The starting design is an 86-residue minibinder that lies with its first helix against a loop-rich surface of N-acetylmuramoyl-L-alanine amidase from Alphaproteobacteria. All structures and binding changes described here are predictions from a computational model, not experimental observations.

Target sequence: MKFDSKGRLDNANWAPSPNFYPGANAREIIVMHYTAGYTAGSAINTFAVKGSKASAHFVVEVDGAITQMVSTNDRAWHAGGGYYQSRSQVNNFSIGIEIVNPGYHFSDGAGGYLNWARKPVKASQLKPFPGMTQAHDPWAGSAKLFWPNYPEAQLVAVEALTRALLKAYPTIRDVVGHRDVDGVRKLKVDPGPAFPLRRFRLLTDERSDETPPAPVMRVAVEDGGLNVRGGPGTAFAVMDWSPLRNGEDVEVLERLGDWYRIQRWFSGVAKRGWVFARYLEPPG

Starting binder: MDRFKIDMMALLFRIQHIAEYIENNLDIDKEKNIKLLEESLEYIDESREELYEYKALSDEDKEEVYDKADEVEELVKKVLKLLRSS

Structure prediction before any mutation:
């Protein structure tokens, strides 16, 4: 399972969405969603229609079949209005994976369920999903909701897709749920408590059979920019991709005296250099 | 169905569920539940404001969301009154 230079997954179904901004995806995070539907067809059909104004890069079916709808070079419309570590415009730096799952249900009081729209659900519709996780959403107080579990074949496919993305795009540093980037609005709850998000977050650690992920620091300069140099001192030449601007984030690789060796990603290419440590602060 | 409409309706159905649960459990976590329902009223008001500014939804679809918001708000206020008087 590999990506080509056009950001297309080999051997995946291709069902193009018109709902994207071309190019310039920084590919820094993966955002996991559920479709809020029982079938892939409903999600794919919605994302294929211009009027929906929504899309994702991938749709993963209950049997593990993968459909790609947007190139990984492009910005799918999957996380609008959200924030990641106080950064807006999540669509500009993320890959959206829509996982077929109907989301939370209510008890009907008689051993059955109502879907998210409070409509009765037939047992046959739930058959693909191996049971329910009972858990709160964050607002529910003491009330619990019922969240269909994800079949293992589906989770194996999401894992394989995640590993392929991490291998193709070293800039990806985190895997999150849509809920984690929806900010304070609390509109989005996907992929829900039945999704084993930690299993996928740990894949970023495995990619580095290397050192743990480097700490992120933020450039804090009052005016001008922060020089990036070829070595730890003012005697070293300034790099051609210098300077960094106030508020930009960098990964810190090492420290030598008053200098940090840092890394920053530019369209999937890591660039490294040295900055004066005093001008980096913890991100907010 | 438009994704924004789905999200708004889903929010309103969750608030409805919370209010119905509390209505059947008035003696449990009374002060926490008062706060939760008060926050729910704020979210309903915010949703009306977002819906008013959202241009891509038909008047008929907006009216469906407004009608549901009014229904759920009435329920929340009813349950708040029960909690405060119990």

Along that helix, the binder's F13 rests on target W116, A117 and R118, while its R14 and E20 form salt bridges with target D137 and R118, respectively. Binder R3 and D7 both lie near target K188. From the second helix, L36 and Y43 touch target W139. Each mutant is compared with its parent, the best design up to that point.

## Positions 20 and 21

Does the mutant with E to F at position 20 and Y to W at position 21 bind less well than the parent?

Yes, it is predicted to bind less well. In the parent, E20 pairs with target R118, and Y21 lies against target S142 and A143. Losing the charge or enlarging the ring could be responsible, but the mutant cannot be placed reliably on the target, so the cause stays open. The parent is kept.

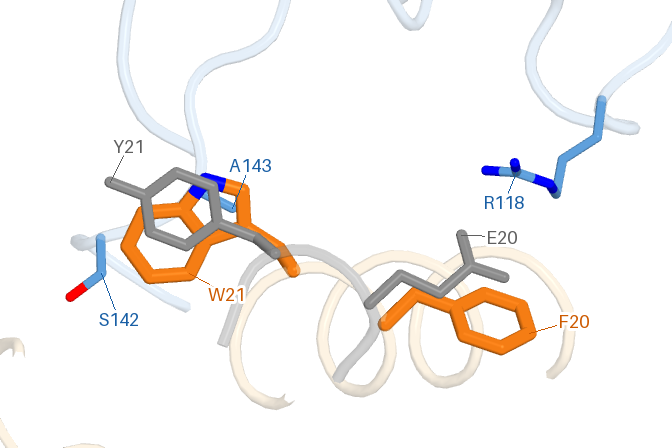
E to F at position 20 and Y to W at position 21, with old side chains gray, new ones orange, and target R118, S142 and A143 blue. Each close-up shows one of several predicted models, with close polar atoms joined by dashes; the discussion ignores those that don't recur across predictions.

## Positions 3, 7 and 56

Do R to F at position 3, D to K at position 7 and A to L at position 56 compromise recognition of the target?

No, predicted recognition improves greatly, and the binder shifts its pose. Where R3 sits near the like charge of target K188, F3 nestles among target T35, A43, T46, F47 and E98. Position 7 trades its salt bridge with target K188 for a hydrogen bond to the backbone of target Y34. In a binder loop, L56 reaches target V49, G51 and S52, where alanine has no lasting contact. Added hydrophobic contact and relief of repulsion probably help, though no single substitution can take the credit. All three are carried forward.

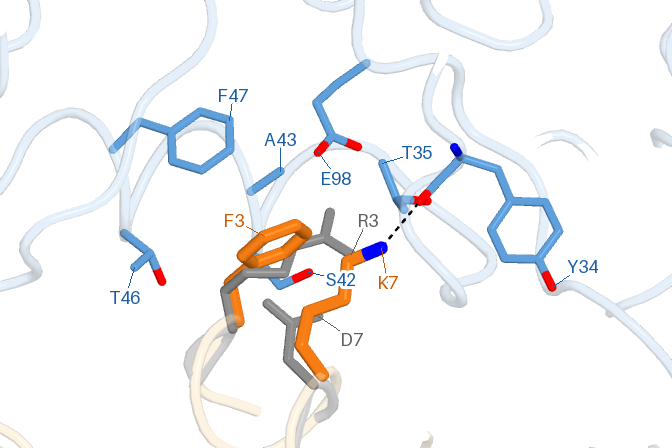
R to F at position 3 and D to K at position 7 near target Y34, T46 and F47, with the old binder laid onto the new pose.

## Position 39

Is the mutant with E to Q at position 39 better, worse or the same as the parent for binding?

About the same, by prediction. On the second helix, E39 only grazes target R185, and Q39 only grazes target V184 and R185. With so little contact, the charge seems to matter little. The parent stays.

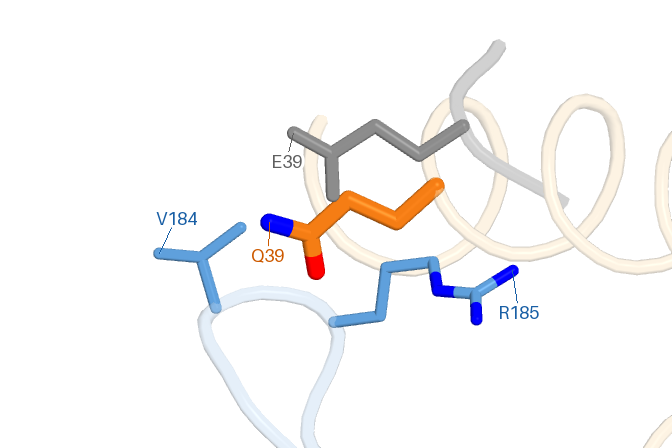
E to Q at position 39, beside target V184 and R185.

## Positions 3, 13 and 43

After F to R at position 3, F to Y at position 13 and Y to F at position 43, does the binder bind more or less avidly?

Much less avidly, the model suggests. R3 forms a salt bridge with target E98 but loses target T35 and brings a charge against target A43 and F47. Y13 keeps the same neighbors, while F43 holds target L187 and lets go of R185. Binder K7 also loses its hydrogen bond. Burying arginine may be costly, but the three effects cannot be separated. None of these substitutions is kept.

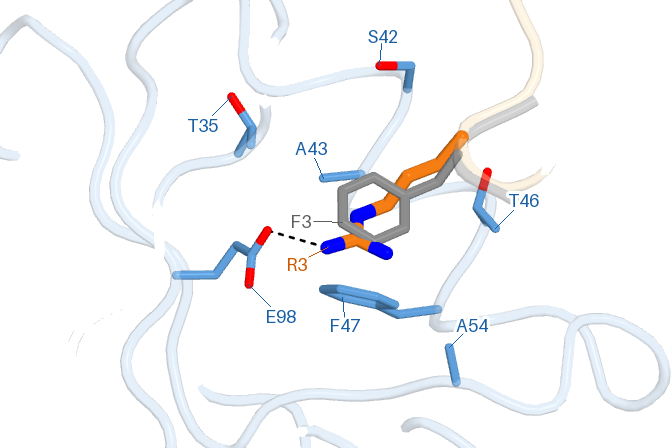
F to R at position 3, among target A43, T46, F47 and E98.

## Positions 3 and 56

Would the binder bind better or worse after F to W at position 3 and L to P at position 56?

Neither, as predicted binding is similar. W3 occupies much the same pocket as F3 and hydrogen-bonds to the backbone of target T35. P56 gives up most of leucine's contacts, just brushing target V49. Elsewhere, binder K7 loses its hydrogen bond, while binder E53 gains a salt bridge with target K53. Gains and losses may cancel, and the parent remains.

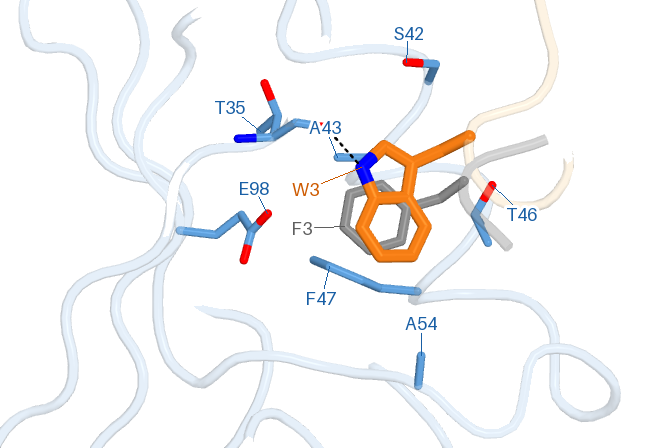
F to W at position 3, among target T35, S42, T46 and F47.

## Positions 17 and 39

If H to Y at position 17 and E to Y at position 39 were introduced, would binding suffer?

No, it is predicted to improve. Y17 keeps histidine's contacts with target F106 and D137 and extends to L145. Y39 settles against target V184 and R185, a patch that glutamate scarcely reaches, and binder Y43 gains a hydrogen bond to target D182. The larger rings plausibly fill spare room, though either could supply most of the benefit. This mutant becomes the parent.

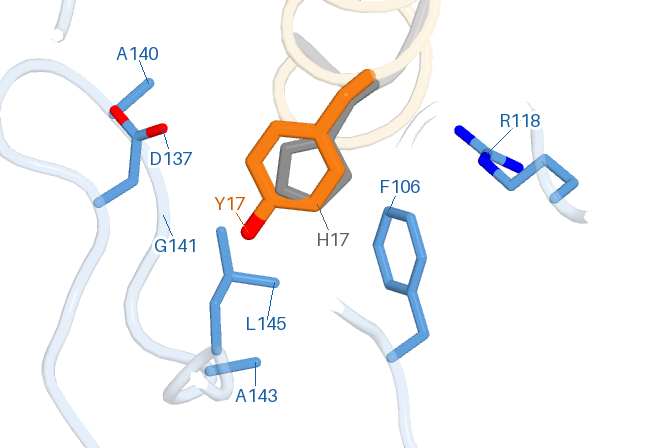
H to Y at position 17, near target F106, D137 and L145.

## Positions 13 and 46

Does the mutant with F to M at position 13 and E to D at position 46 bind less well than the parent?

Yes, its modelled binding is weaker. M13 still meets target W116, A117 and R118, and D46, on the second helix, preserves the salt bridge with target R185. The contacts therefore do not explain the loss, although a flexible methionine may fit less snugly than a flat ring. Both substitutions are dropped.

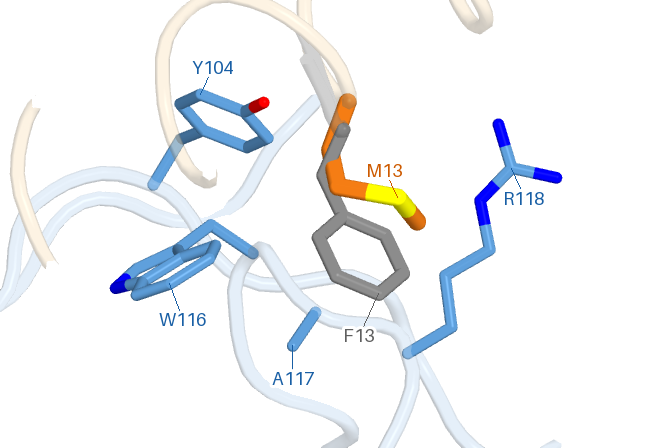
F to M at position 13, against target W116, A117 and R118.

## Positions 3, 6 and 54

Do F to W at position 3, I to Y at position 6 and Y to F at position 54 compromise recognition?

Yes, severely, according to the prediction. W3 lacks the parent's contact with target T35 and its backbone hydrogen bond to target T46. Yet Y6 adds a hydrogen bond to the backbone of target A36 and reaches G37 and W116, while binder loop residue F54 touches target G51 as well as S52. Since W3 is tolerated alongside P56, enlarging positions 3 and 6 together may crowd this end of the helix. The parent stands.

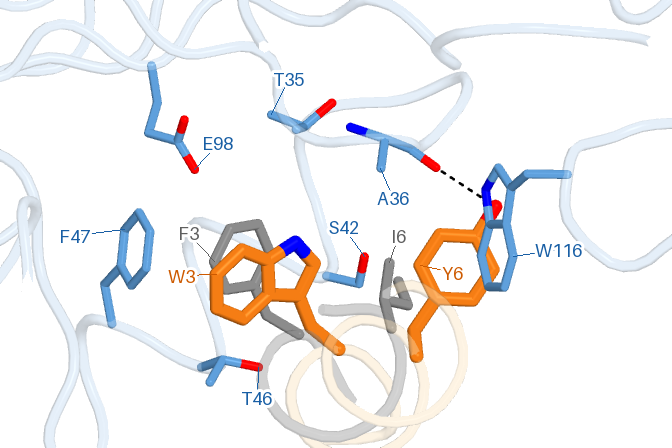
F to W at position 3 and I to Y at position 6, near target A36, T46, F47 and W116.

## Lysine at position 3

Is binding better, worse or the same with F to K at position 3?

Worse, in the model. K3 stays in the pocket, adding a salt bridge with target E98 and a hydrogen bond to the backbone of target T35, while binder K7 loses its bond to target Y34. The new polar contacts apparently do not make up for removing a ring and shielding a charge from water. F3 is retained.

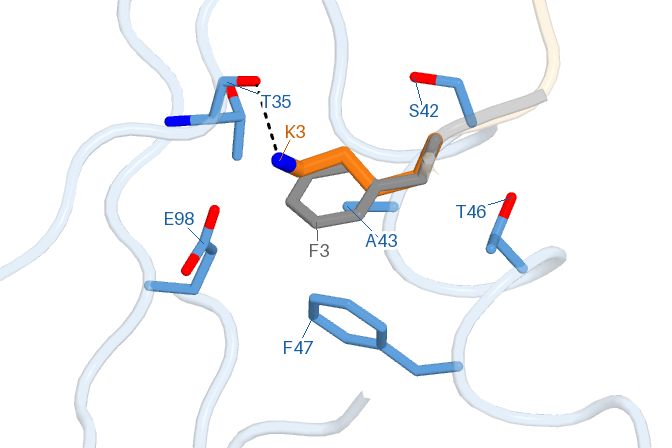
F to K at position 3, among target T35, F47 and E98.

## Leucine at position 14

After R to L at position 14, does the binder hold the target more or less avidly?

Far less avidly, the computation suggests. The parent's R14 pairs with target D137, hydrogen-bonds to the backbone of target L187 and leans on V189. The mutant has no dependable placement, so its contacts are unknown. Leucine presumably lacks the reach and polar tip needed here, and it is not kept.

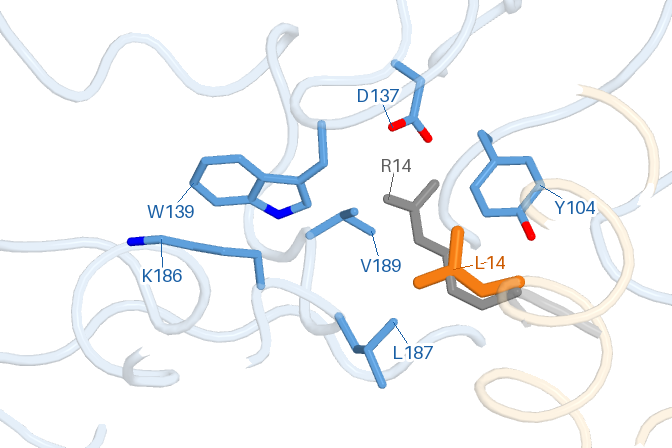
R to L at position 14 near target D137, L187 and V189, with the mutant laid onto the parent's pose.

## Serine at position 3

Would the binder bind better or worse after F to S at position 3?

Worse, by prediction. S3 still touches target S42 and T46 and keeps the backbone hydrogen bond, but falls short of target T35, A43 and F47. Binder Y43 also loses its bond to target D182. So small a side chain probably leaves the pocket underfilled. The parent is unchanged.

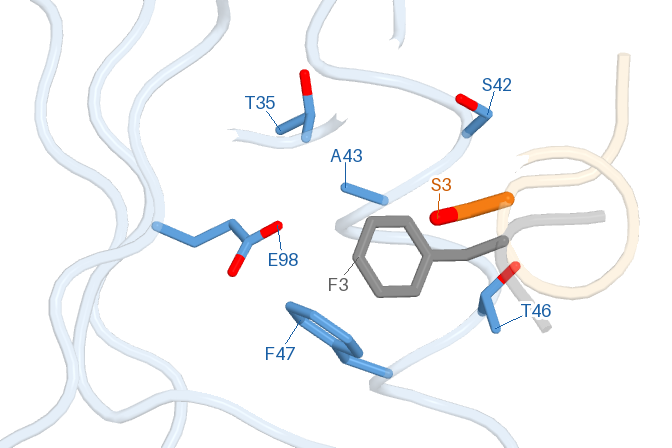
F to S at position 3, near target S42, T46 and F47.

## Position 13

With F to L at position 13, would binding suffer?

Yes, predicted binding falls sharply. L13 remains against target W116 and A117 but no longer meets R118. Because this substitution comes alone, it suggests that hydrophobicity is not enough, and that the broad face of the ring is needed to span the patch. F13 stays.

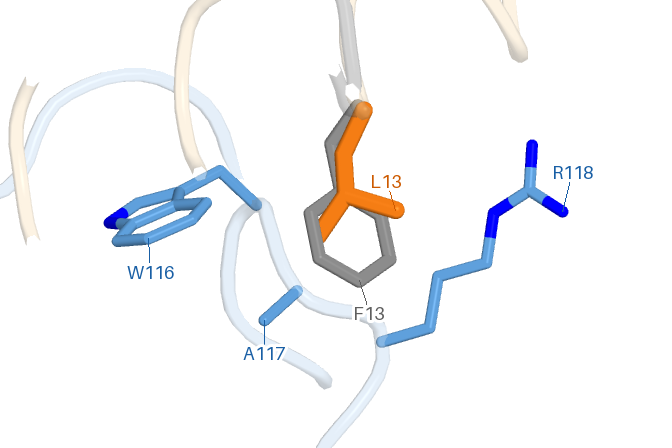
F to L at position 13, beside target W116, A117 and R118.

## Positions 13 and 14

Does the mutant with F to L at position 13 and R to L at position 14 bind less well than the parent?

Yes, it is expected to bind far less well. It removes both the ring lying on target W116 to R118 and the charge paired with target D137, and no trustworthy pose emerges. Each substitution is damaging alone, and neither rescues the other. The parent is kept.

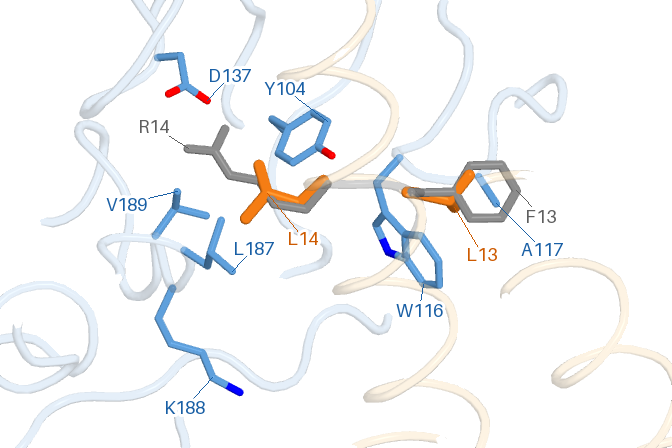
F to L at position 13 and R to L at position 14 near target W116 and D137, with the mutant laid onto the parent's pose.

## Tyrosine at position 14

Does R to Y at position 14 compromise recognition of the target?

No, modelled recognition improves. Y14 replaces the salt bridge to target D137 with a hydrogen bond, fits among target Y104, L145, L187 and V189, and makes a backbone hydrogen bond with Y104. Binder A10 and Y21 gain hydrogen bonds too. A positive charge is thus dispensable here. Set beside leucine, the result suggests that the site favors a long side chain with a hydrogen-bonding tip. Y14 is carried forward.

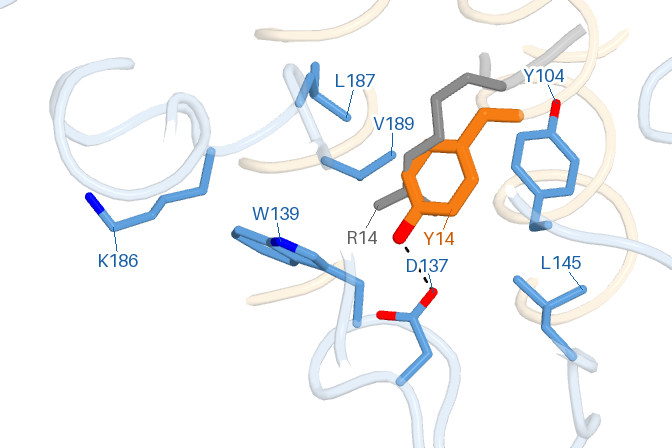
R to Y at position 14, among target Y104, D137, L145, L187 and V189.

## Positions 6 and 13

Is the mutant with I to F at position 6 and F to M at position 13 better, worse or the same for binding?

Much worse, as computed. F6 keeps isoleucine's contact with target W116 but loses target A36. M13 has the same partners as F13, while binder F3 slips from target E98. Both mutants carrying M13 fare poorly, as do both with a ring at position 6, so each substitution may contribute. Neither is adopted.

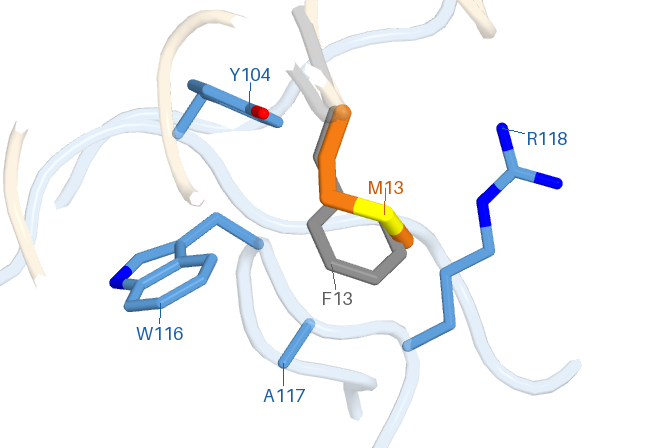
F to M at position 13, near target Y104, W116, A117 and R118.

## Position 36

After L to K at position 36, does the binder bind more or less avidly?

Apparently neither, since predicted binding looks unchanged. On the second helix, K36 lies against target W139 and L187 as leucine does, and adds hydrogen bonds to the backbone of target R185 and K186. These may only repay the cost of stripping water from its charged tip. The parent keeps L36.

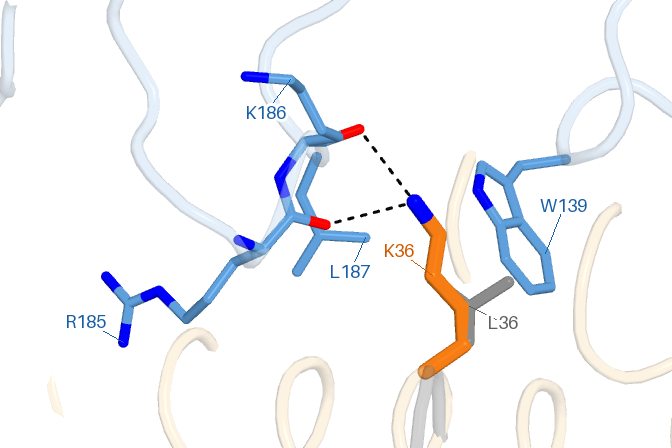
L to K at position 36, beside target W139, R185, K186 and L187.

## Positions 13 and 46 again

Would the binder bind better or worse after F to L at position 13 and E to W at position 46?

Far worse, the model predicts. L13 again loses target R118, and W46 gives up the salt bridge with target R185 without finding a stable partner. L13 is already very costly on its own in an earlier parent, so the share due to W46 is unclear. Both are set aside.

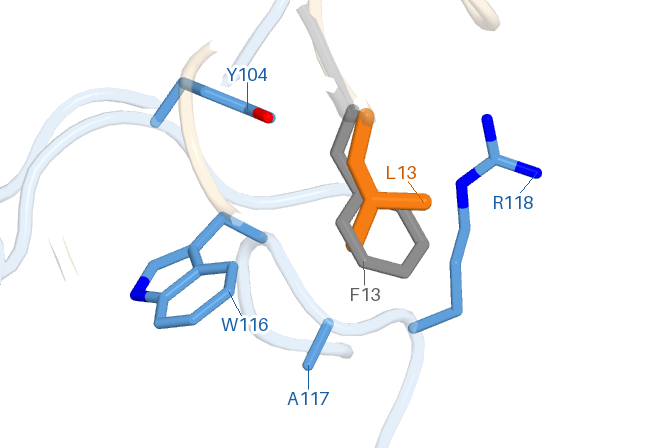
F to L at position 13, near target Y104, W116, A117 and R118.

## What the target favors

The best design overall is the mutant that introduces Y14, which also inherits F3, K7, Y17, Y39 and L56. It is predicted to bind far better than the start, and its interface is modelled with confidence.

Its sequence: MDFFKIKMMALLFYIQYIAEYIENNLDIDKEKNIKLLEYSLEYIDESREELYEYKLLSDEDKEEVYDKADEVEELVKKVLKLLRSS

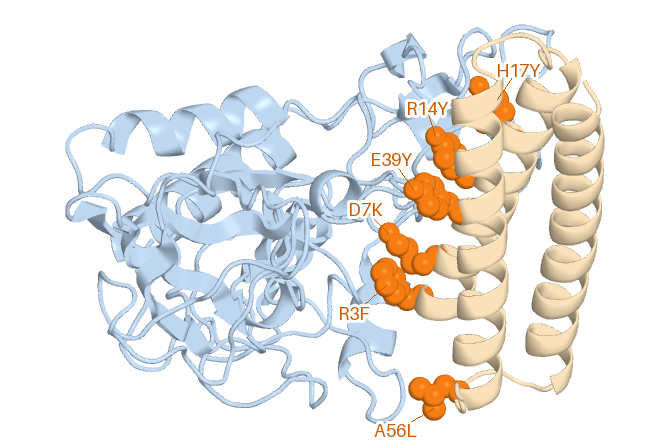
The final complex, with the target pale blue, the binder pale orange and side chains that differ from the start as orange spheres.

The predictions favor a first helix anchored by aromatic side chains, with the clearest evidence at binder positions 3, 13 and 14. Position 3 suits a large uncharged ring in the pocket by target A43, T46 and F47. Position 13 suits phenylalanine across target W116 to R118. Position 14 suits tyrosine, which combines broad packing with a hydrogen bond to target D137.

Support appears to come from binder K7, bonded to target Y34 and D190, binder Y17 on target F106 and L145, binder Y39 on target V184 and R185, and binder L56 on the loop around target V49. These enter only in combination, so their individual worth is uncertain. The evidence is similarly indirect for keeping binder E20 and E46 opposite target R118 and R185.

The predictions argue against small or positively charged residues at position 3 and leucine at 13 or 14, and more tentatively against methionine at 13 or a large ring at 6. They favor preserving the fit of the aromatic anchors over trading it for an extra salt bridge or hydrogen bond.